Scientist: The target is a DUF982 domain-containing protein from Phyllobacterium, possibly just one domain of it.

Its sequence: MIGAEFPIITVLLADGTTTHRIVSIGQAVDFLVNYWPSERDDRYAIAQQACRDALKGNCSIAAARAAFIDAAREAGIFVDYGFSRRGL

The starting nanobody: QVQLVESGGGLVQAGDSLRLSCAASGRTSIIYRMGWFRQAPGKERERVASINWSGDDIDYADSVKGRFTISRDNAKRTLYLQMNTLKPEDTAVYYCAAEDKSGNIYWGQGTQVTVSS

Computed backbone of the complex, before any changes:
């Protein structure tokens, strides 16, 4: 599994306007654990497990990224503003 | 926390110019890059131009090179976008953005630019 680049994920913070860039699976795990803004429902649990597994090499980065996006859409925080990995 | 307020949008004819302004306030010392983005109806928001704090790293989208100029005035904490030779394809809501070192991006509420043929 080649994970040289993690296509970015952009999420809204709790204020509803500030966005945050997630550029690695490690950052995705950190956001799930420490900064998740609301309810931790079924897709949250799937995303957390998938992202932790991907850090250990037990799940593809693509699958973990997809699970994260599903949880973020369910929570209403997923945005697609067309950022590059470089940000602005 | 950083607050950004855009101004200068409007309705113009193809070939006209507009200058957008973005006033920054709050904890502006944490900001290391600023830029302009735009979003046309039904399209993804896209970068138009960006500039670092010192002003020596400037980037433009290919579609605006040679027509648009990003600049800033550090004394006034204001970012500018000079838009020349406007085309109908430039019609969009234009957003000011500022990025801190933690990967947070602060946004203005946007200003509408409409270019009629």
């Amino acid at each position: 599994m080649i994970g040289a680049e993690f296509p970015i994920i952009t999420v809204l913070l709790a204020d509803g306007t500030t966005t945050h860039r997630i550029v690695s699976i490690g950052q995705a795990v950190d956001f799930l654990v420490n900064y998740w803004p609301s309810e931790r429902d079924d897709r949250y649990a799937i995303a957390q497990q998938a992202c932790r597994d991907a850090l250990k090499g037990n799940c593809s980065i693509a699958a973990a990224r997809a699970a994260f996006i599903d949880a973020a859409r369910e929570a209403g925080i997923f945005v697609d503003y067309g950022f590059s990995r470089r940000g602005l | 926390q950083v607050q950004l307020v855009e101004s200068g949008g409007g309705l113009v004819q193809a070939g006209d110019s507009l200058r957008l302004s973005c006033a920054a306030s709050g904890r502006t010392s944490i900001i290391y890059r600023m830029g302009w983005f735009r979003q046309a109806p039904g399209k993804e928001r896209e970068r138009v131009a960006s500039i670092n704090w010192s002003g020596d790293d400037i980037d433009y989208a290919d579609s605006v090179k040679g027509r648009f100029t990003i600049s800033r005035d550090n004394a006034k904490r204001t970012l500018y976008l000079q838009m020349n030779t406007l085309k109908p394809e430039d019609t969009a809501v234009y957003y000011c953005a500022a990025e801190d070192k933690s990967g947070n991006i602060y946004w203005g509420q946007g200003t509408q630019v409409t270019v009629s043929s």

Numbering runs sequentially along each chain. Where is the site?

Colleague: It spans the target's strand T19 to R21, nearby loops, helix residue Q27 and the tail from D80 to L88. All structures and binding effects here are computed, not measured.

Scientist: In the first trial, what happens to binding with E to L at position 99 and K to Y at 101, both in CDR3?

Colleague: It probably deteriorates sharply, and no reliable pose emerges. Binder E99 forms a salt bridge with target R21 and a hydrogen bond to target L88's backbone; leucine can make neither. Binder K101 has no steady contact, though its replacement could also matter.

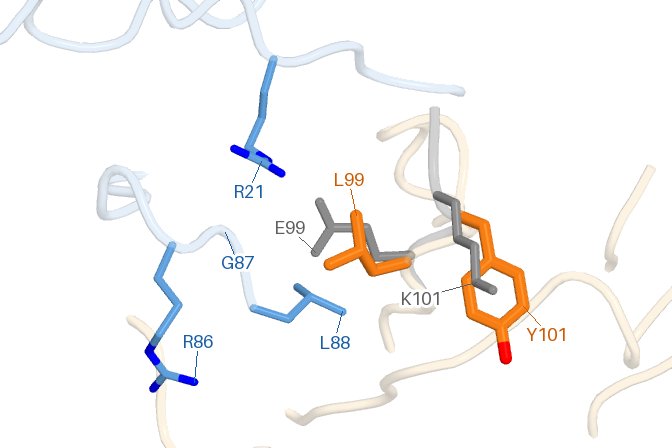
E99L and K101Y overlaid on the earlier pose near target R21 and L88, with old side chains gray, new ones orange and target residues blue. Here and below, any dashes link polar atoms that lie close in one sampled model; only those that persist from model to model count as bonds in the text.

Scientist: With R to L at 33 in CDR1 and G to R at 103, would binding get stronger?

Colleague: Yes, much stronger by prediction, so this becomes the working design. Leucine removes a positive charge near target R86 and packs against target G87 and L88. Arginine keeps glycine's backbone bond to target R21, lies along H20, R21 and V23, and hydrogen-bonds to Q27. Either change could drive the gain, which comes despite binder D59 losing its salt bridge to target R86.

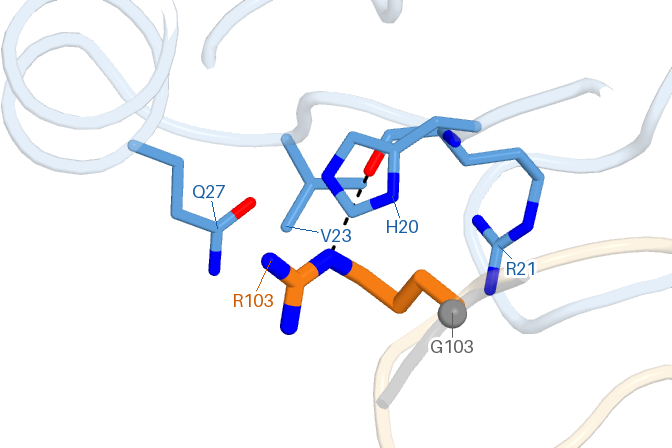
G103R beside target H20, R21, V23 and Q27.

Scientist: Do Y to R at 32 and E to Q at 99 strengthen or weaken the complex?

Colleague: They are predicted to weaken it greatly, leaving the pose uncertain. Glutamine cannot form the salt bridge, and arginine puts a positive charge where tyrosine grazes target R21 and R86. Both plausibly hurt.

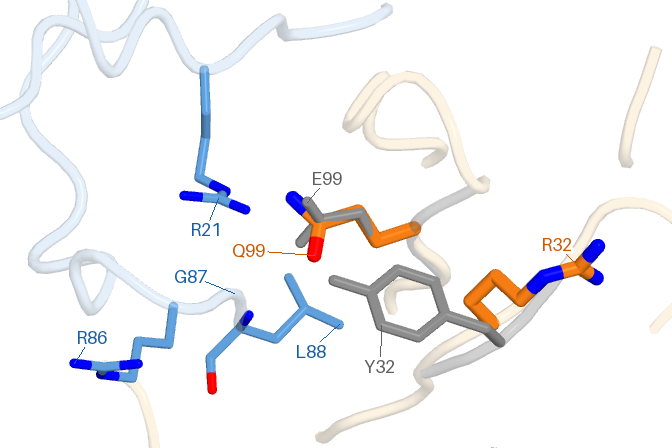
Y32R and E99Q overlaid on the earlier pose near target R21 and R86.

Scientist: What about A to Y at 98 with N to H at 104?

Colleague: Binding probably falls steeply, with no dependable pose. Tyrosine may not fit where alanine just brushes target L88, and histidine may disrupt asparagine's hydrogen bond to target H20.

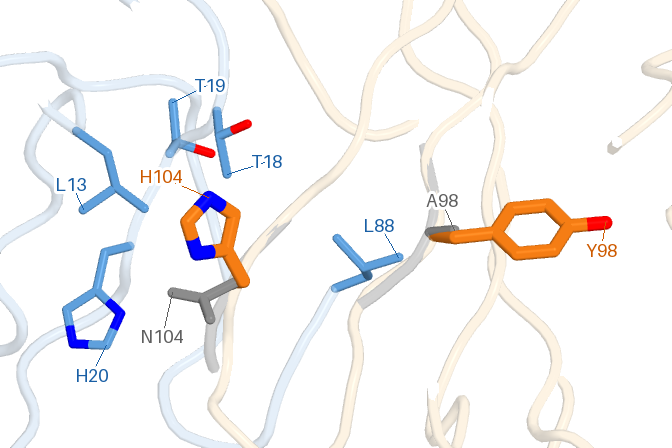
A98Y and N104H overlaid on the earlier pose near target H20 and L88.

Scientist: Would I to Y at 105 and Y to F at 106 tighten binding?

Colleague: No, it is expected to weaken greatly, and the pose is unresolved. Binder I105 pairs backbones with target T19 and nestles among R21, F83 and L88, where a ring may be too bulky. Binder Y106, resting on target T18, loses only a hydroxyl, but the effects cannot be separated.

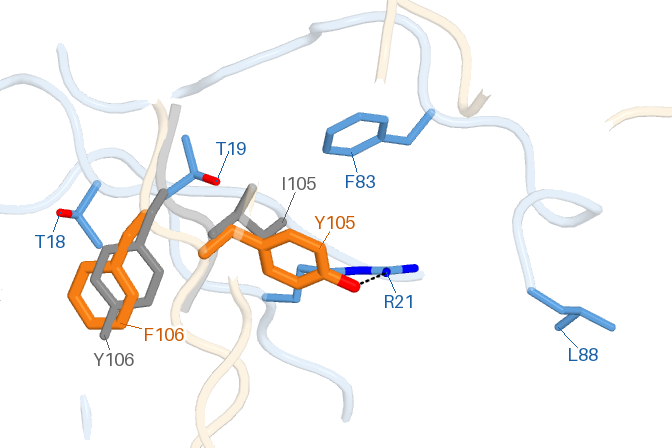
I105Y and Y106F near target T18, T19, R21 and F83.

Scientist: Does E to D at 99, alone, strengthen or weaken the complex?

Colleague: It weakens the modelled complex. Aspartate keeps the salt bridge to target R21 but loses the hydrogen bond to L88's backbone, and binder L33 and R103 each lose a contact. In this pose, the shorter side chain seems to lack reach.

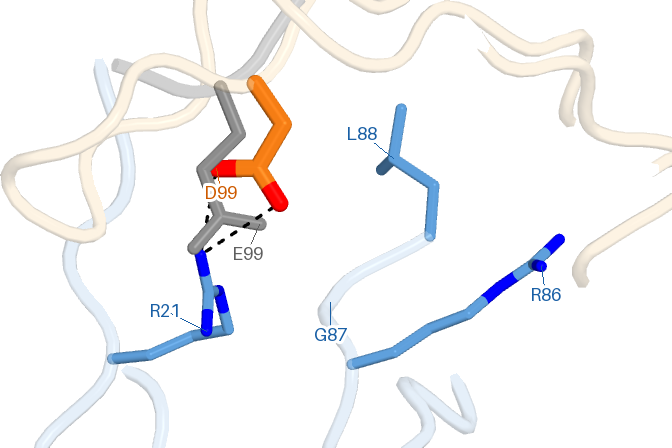
E99D near target R21 and L88.

Scientist: What happens with S to N at 102 and R to K at 103?

Colleague: Binding probably deteriorates badly. Position 102 grazes target H20 either way. Lysine keeps the backbone bonds but loses arginine's packing on target H20, V23 and Q27 and its Q27 hydrogen bond, suggesting that charge alone cannot replace arginine's broad, hydrogen-bonding tip.

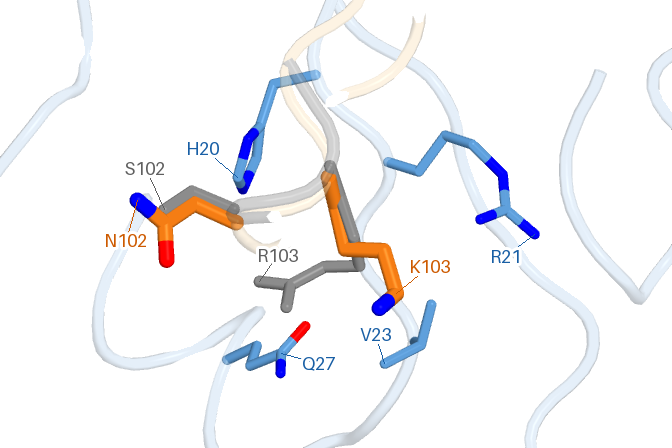
S102N and R103K near target H20, R21, V23 and Q27.

Scientist: Would G to L at 35 in CDR1 make binding stronger?

Colleague: No, far weaker, the predictions say. Glycine just brushes target L88. Leucine makes no steady contact, and binder L33 and R47 lose their packing on L88, so the added bulk may displace the tail.

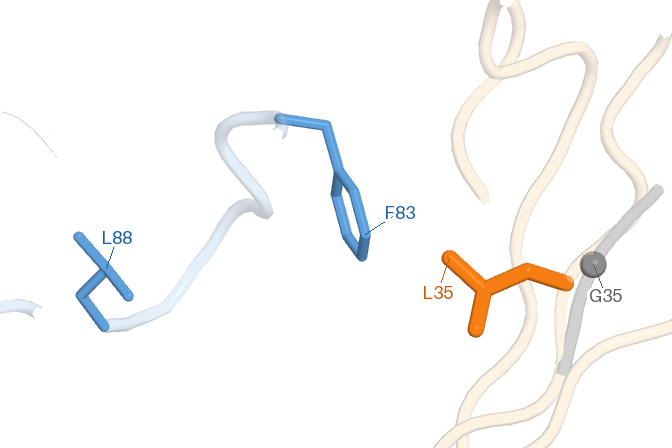
G35L near target F83 and L88.

Scientist: Do I to N at 30 and I to T at 105 strengthen or weaken the complex?

Colleague: They are predicted to strengthen it, and both enter the working design. Position 30 has no steady contact before or after. Threonine keeps the backbone bond to target T19 and the packing on F83, but leaves R21 and L88. The pose shifts: binder L33 trades target L88 for F83, binder F37 trades it for G82, and binder Y32 picks it up. The smaller threonine may permit this, though it is not tested alone.

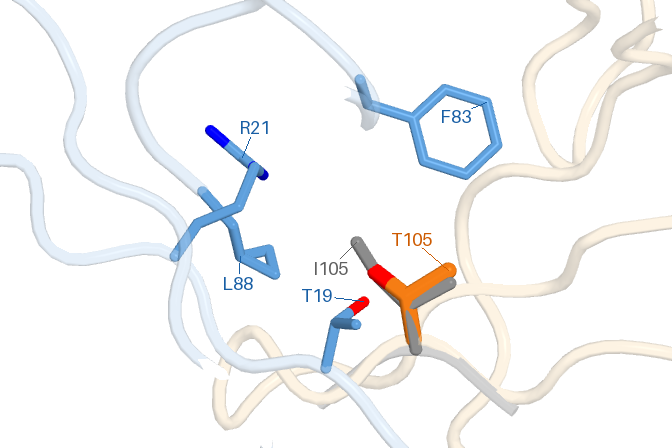
I105T near target T19, R21, F83 and L88.

Scientist: What happens with Y to F at 32?

Colleague: Binding probably stays level, so tyrosine remains. Phenylalanine loses the hydrogen bonds to target R21 and G87's backbone, and the L88 packing too. The contacts don't explain why that costs so little.

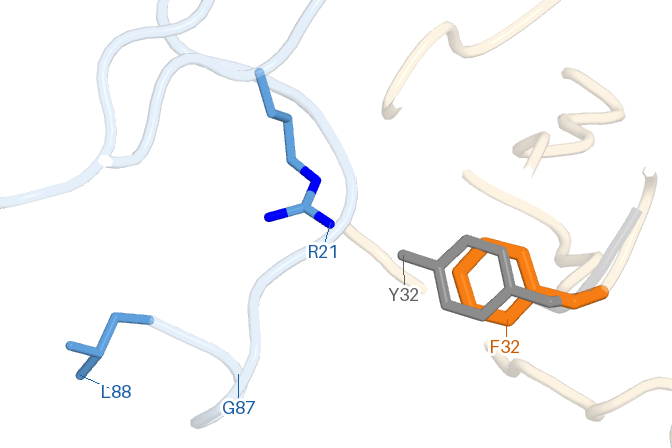
Y32F near target R21, G87 and L88.

Scientist: If this working design carried E to D at 99, would binding get stronger?

Colleague: Yes, it is expected to, and the change is kept. Glutamate bridges only to target R21, whereas aspartate bridges to both R21 and R85 while still touching F83. Binder T105 also gains a hydrogen bond to target R21. The shifted pose apparently suits the shorter acid, reversing the earlier result.

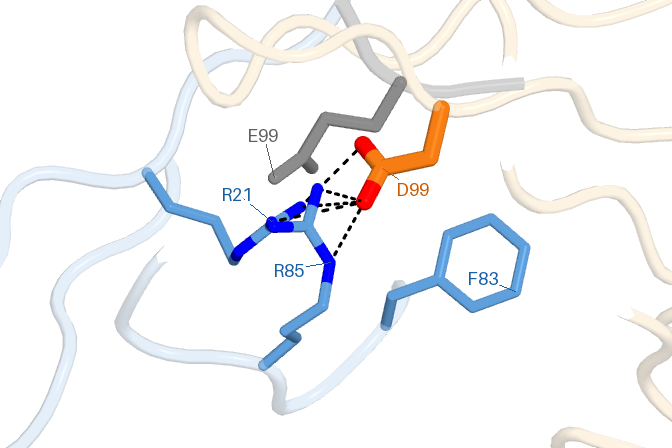
E99D near target R21, F83 and R85.

Scientist: Do N to L at 104 and T to I at 105 strengthen or weaken the complex?

Colleague: They weaken it greatly in the prediction, with no trustworthy pose. These nonpolar side chains cannot reproduce the side-chain hydrogen bonds to target H20 and R21. Isoleucine is tolerated in earlier designs, which casts suspicion on leucine, though the surroundings now differ.

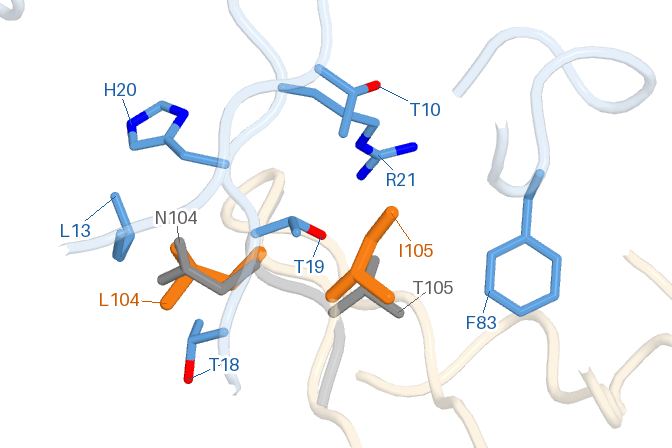
N104L and T105I near target T19, H20, R21 and F83.

Scientist: What happens with D to Y at 99 and K to I at 101?

Colleague: Binding probably drops sharply, and the pose is in doubt. Binder K101 only grazes target L88, so losing the acid between target R21 and R85 is the likelier cause.

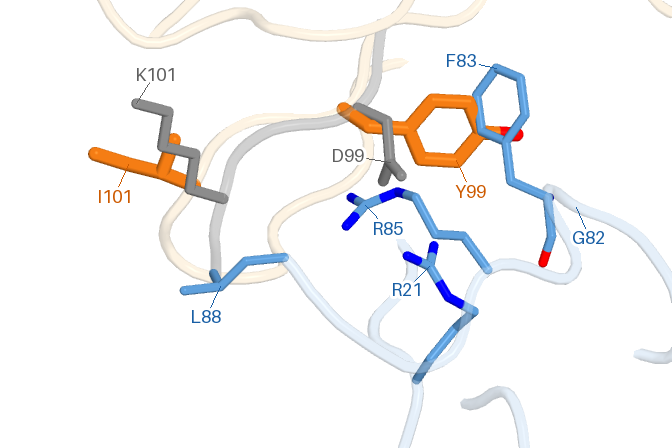
D99Y and K101I overlaid on the earlier pose near target R21, R85 and L88.

Scientist: Would Y to F at 32 make binding stronger now?

Colleague: No, predicted binding stays about the same, and tyrosine is retained. The ring still packs on target R85 and L88, and the lost hydrogen bond to R85 seems dispensable.

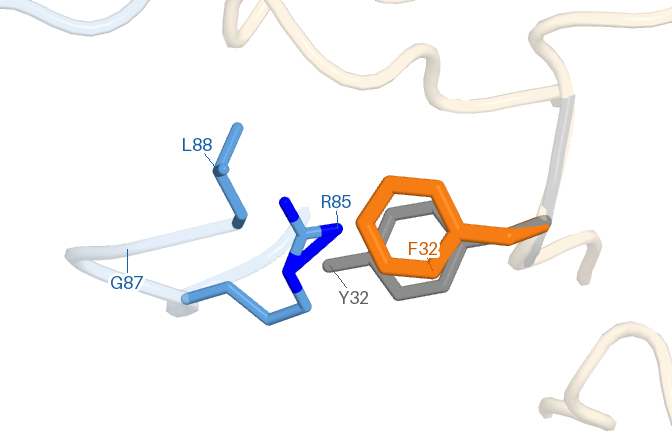
Y32F near target R85 and L88.

Scientist: Do G to Q at 35 and S to R at 102 strengthen or weaken the complex?

Colleague: They are computed to weaken it greatly. Position 102 gains a backbone bond to target H20, but glutamine loses glycine's light touch on F83. The pose shifts, pulling binder Y32, L33 and F37 off target L88, F83 and G82, respectively. Crowding at 35 may again contribute.

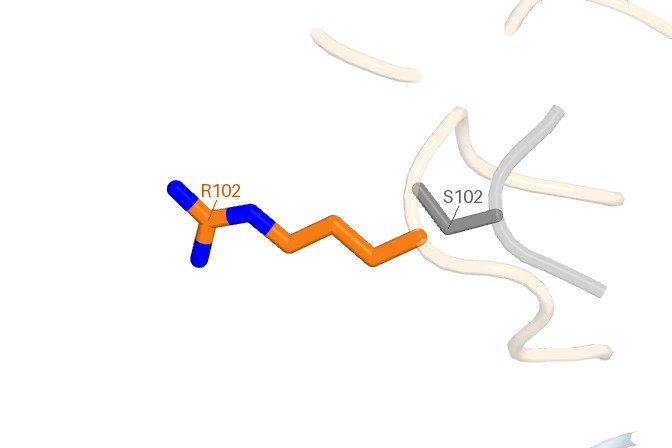
S102R, with no target residue close enough to be drawn.

Scientist: What happens with A to G at 98 and N to G at 104?

Colleague: Binding probably suffers heavily, with no convincing pose. The changes remove alanine's slight contact with target F83 and the side chain that bonds to target H20. Two glycines may also loosen CDR3.

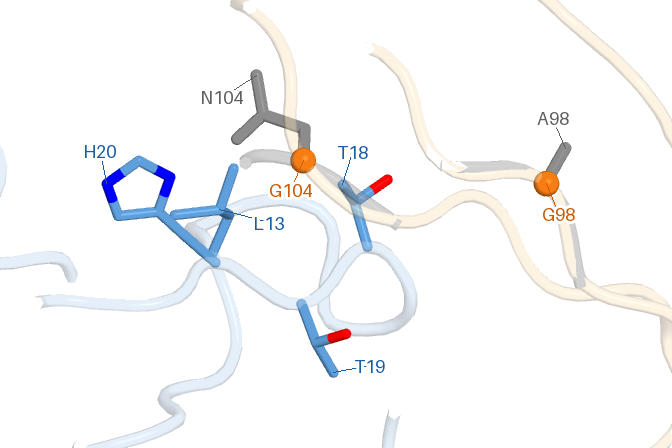
A98G and N104G overlaid on the earlier pose near target T19 and H20.

Scientist: With D to E at 99 and R to H at 103, would binding get stronger?

Colleague: No, it is predicted to become much weaker. Glutamate keeps the bridge to target R21 but loses R85, while histidine loses the H20 packing and the Q27 hydrogen bond. Both probably contribute.

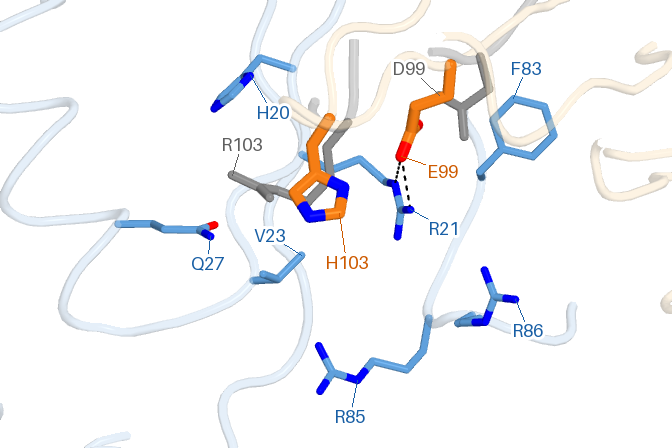
D99E and R103H near target H20, R21, Q27 and R85.

Scientist: Which design is best overall?

Colleague: The one carrying I30N, R33L, E99D, G103R and I105T. It has a confidently modelled interface and is predicted to bind far better than the start.

Its sequence: QVQLVESGGGLVQAGDSLRLSCAASGRTSNIYLMGWFRQAPGKERERVASINWSGDDIDYADSVKGRFTISRDNAKRTLYLQMNTLKPEDTAVYYCAADDKSRNTYWGQGTQVTVSS

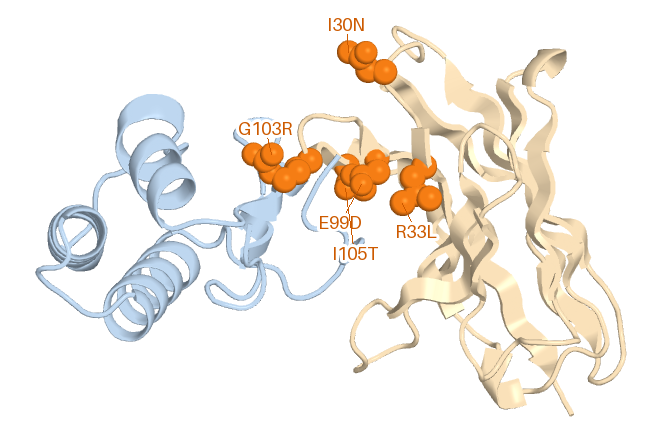
The final complex, target pale blue and binder pale orange, with changed side chains as orange spheres.

Scientist: So what does this target want from a binder?

Colleague: The predictions favor CDR3 pairing backbones with the target's strand, with arginine at 103 reaching target V23 and Q27, asparagine at 104 bonding to target H20, and a compact threonine at 105. They favor an acid at 99, which in the final pose means aspartate between target R21 and R85. Binder L33, F37, A97 and W107 supply nonpolar surface for target Y81 to F83, while either tyrosine or phenylalanine serves at 32.

They disfavor bulk at 35 and, judging from paired changes, removing the acid at 99, replacing 98, 103 or 104, or putting a ring at 105.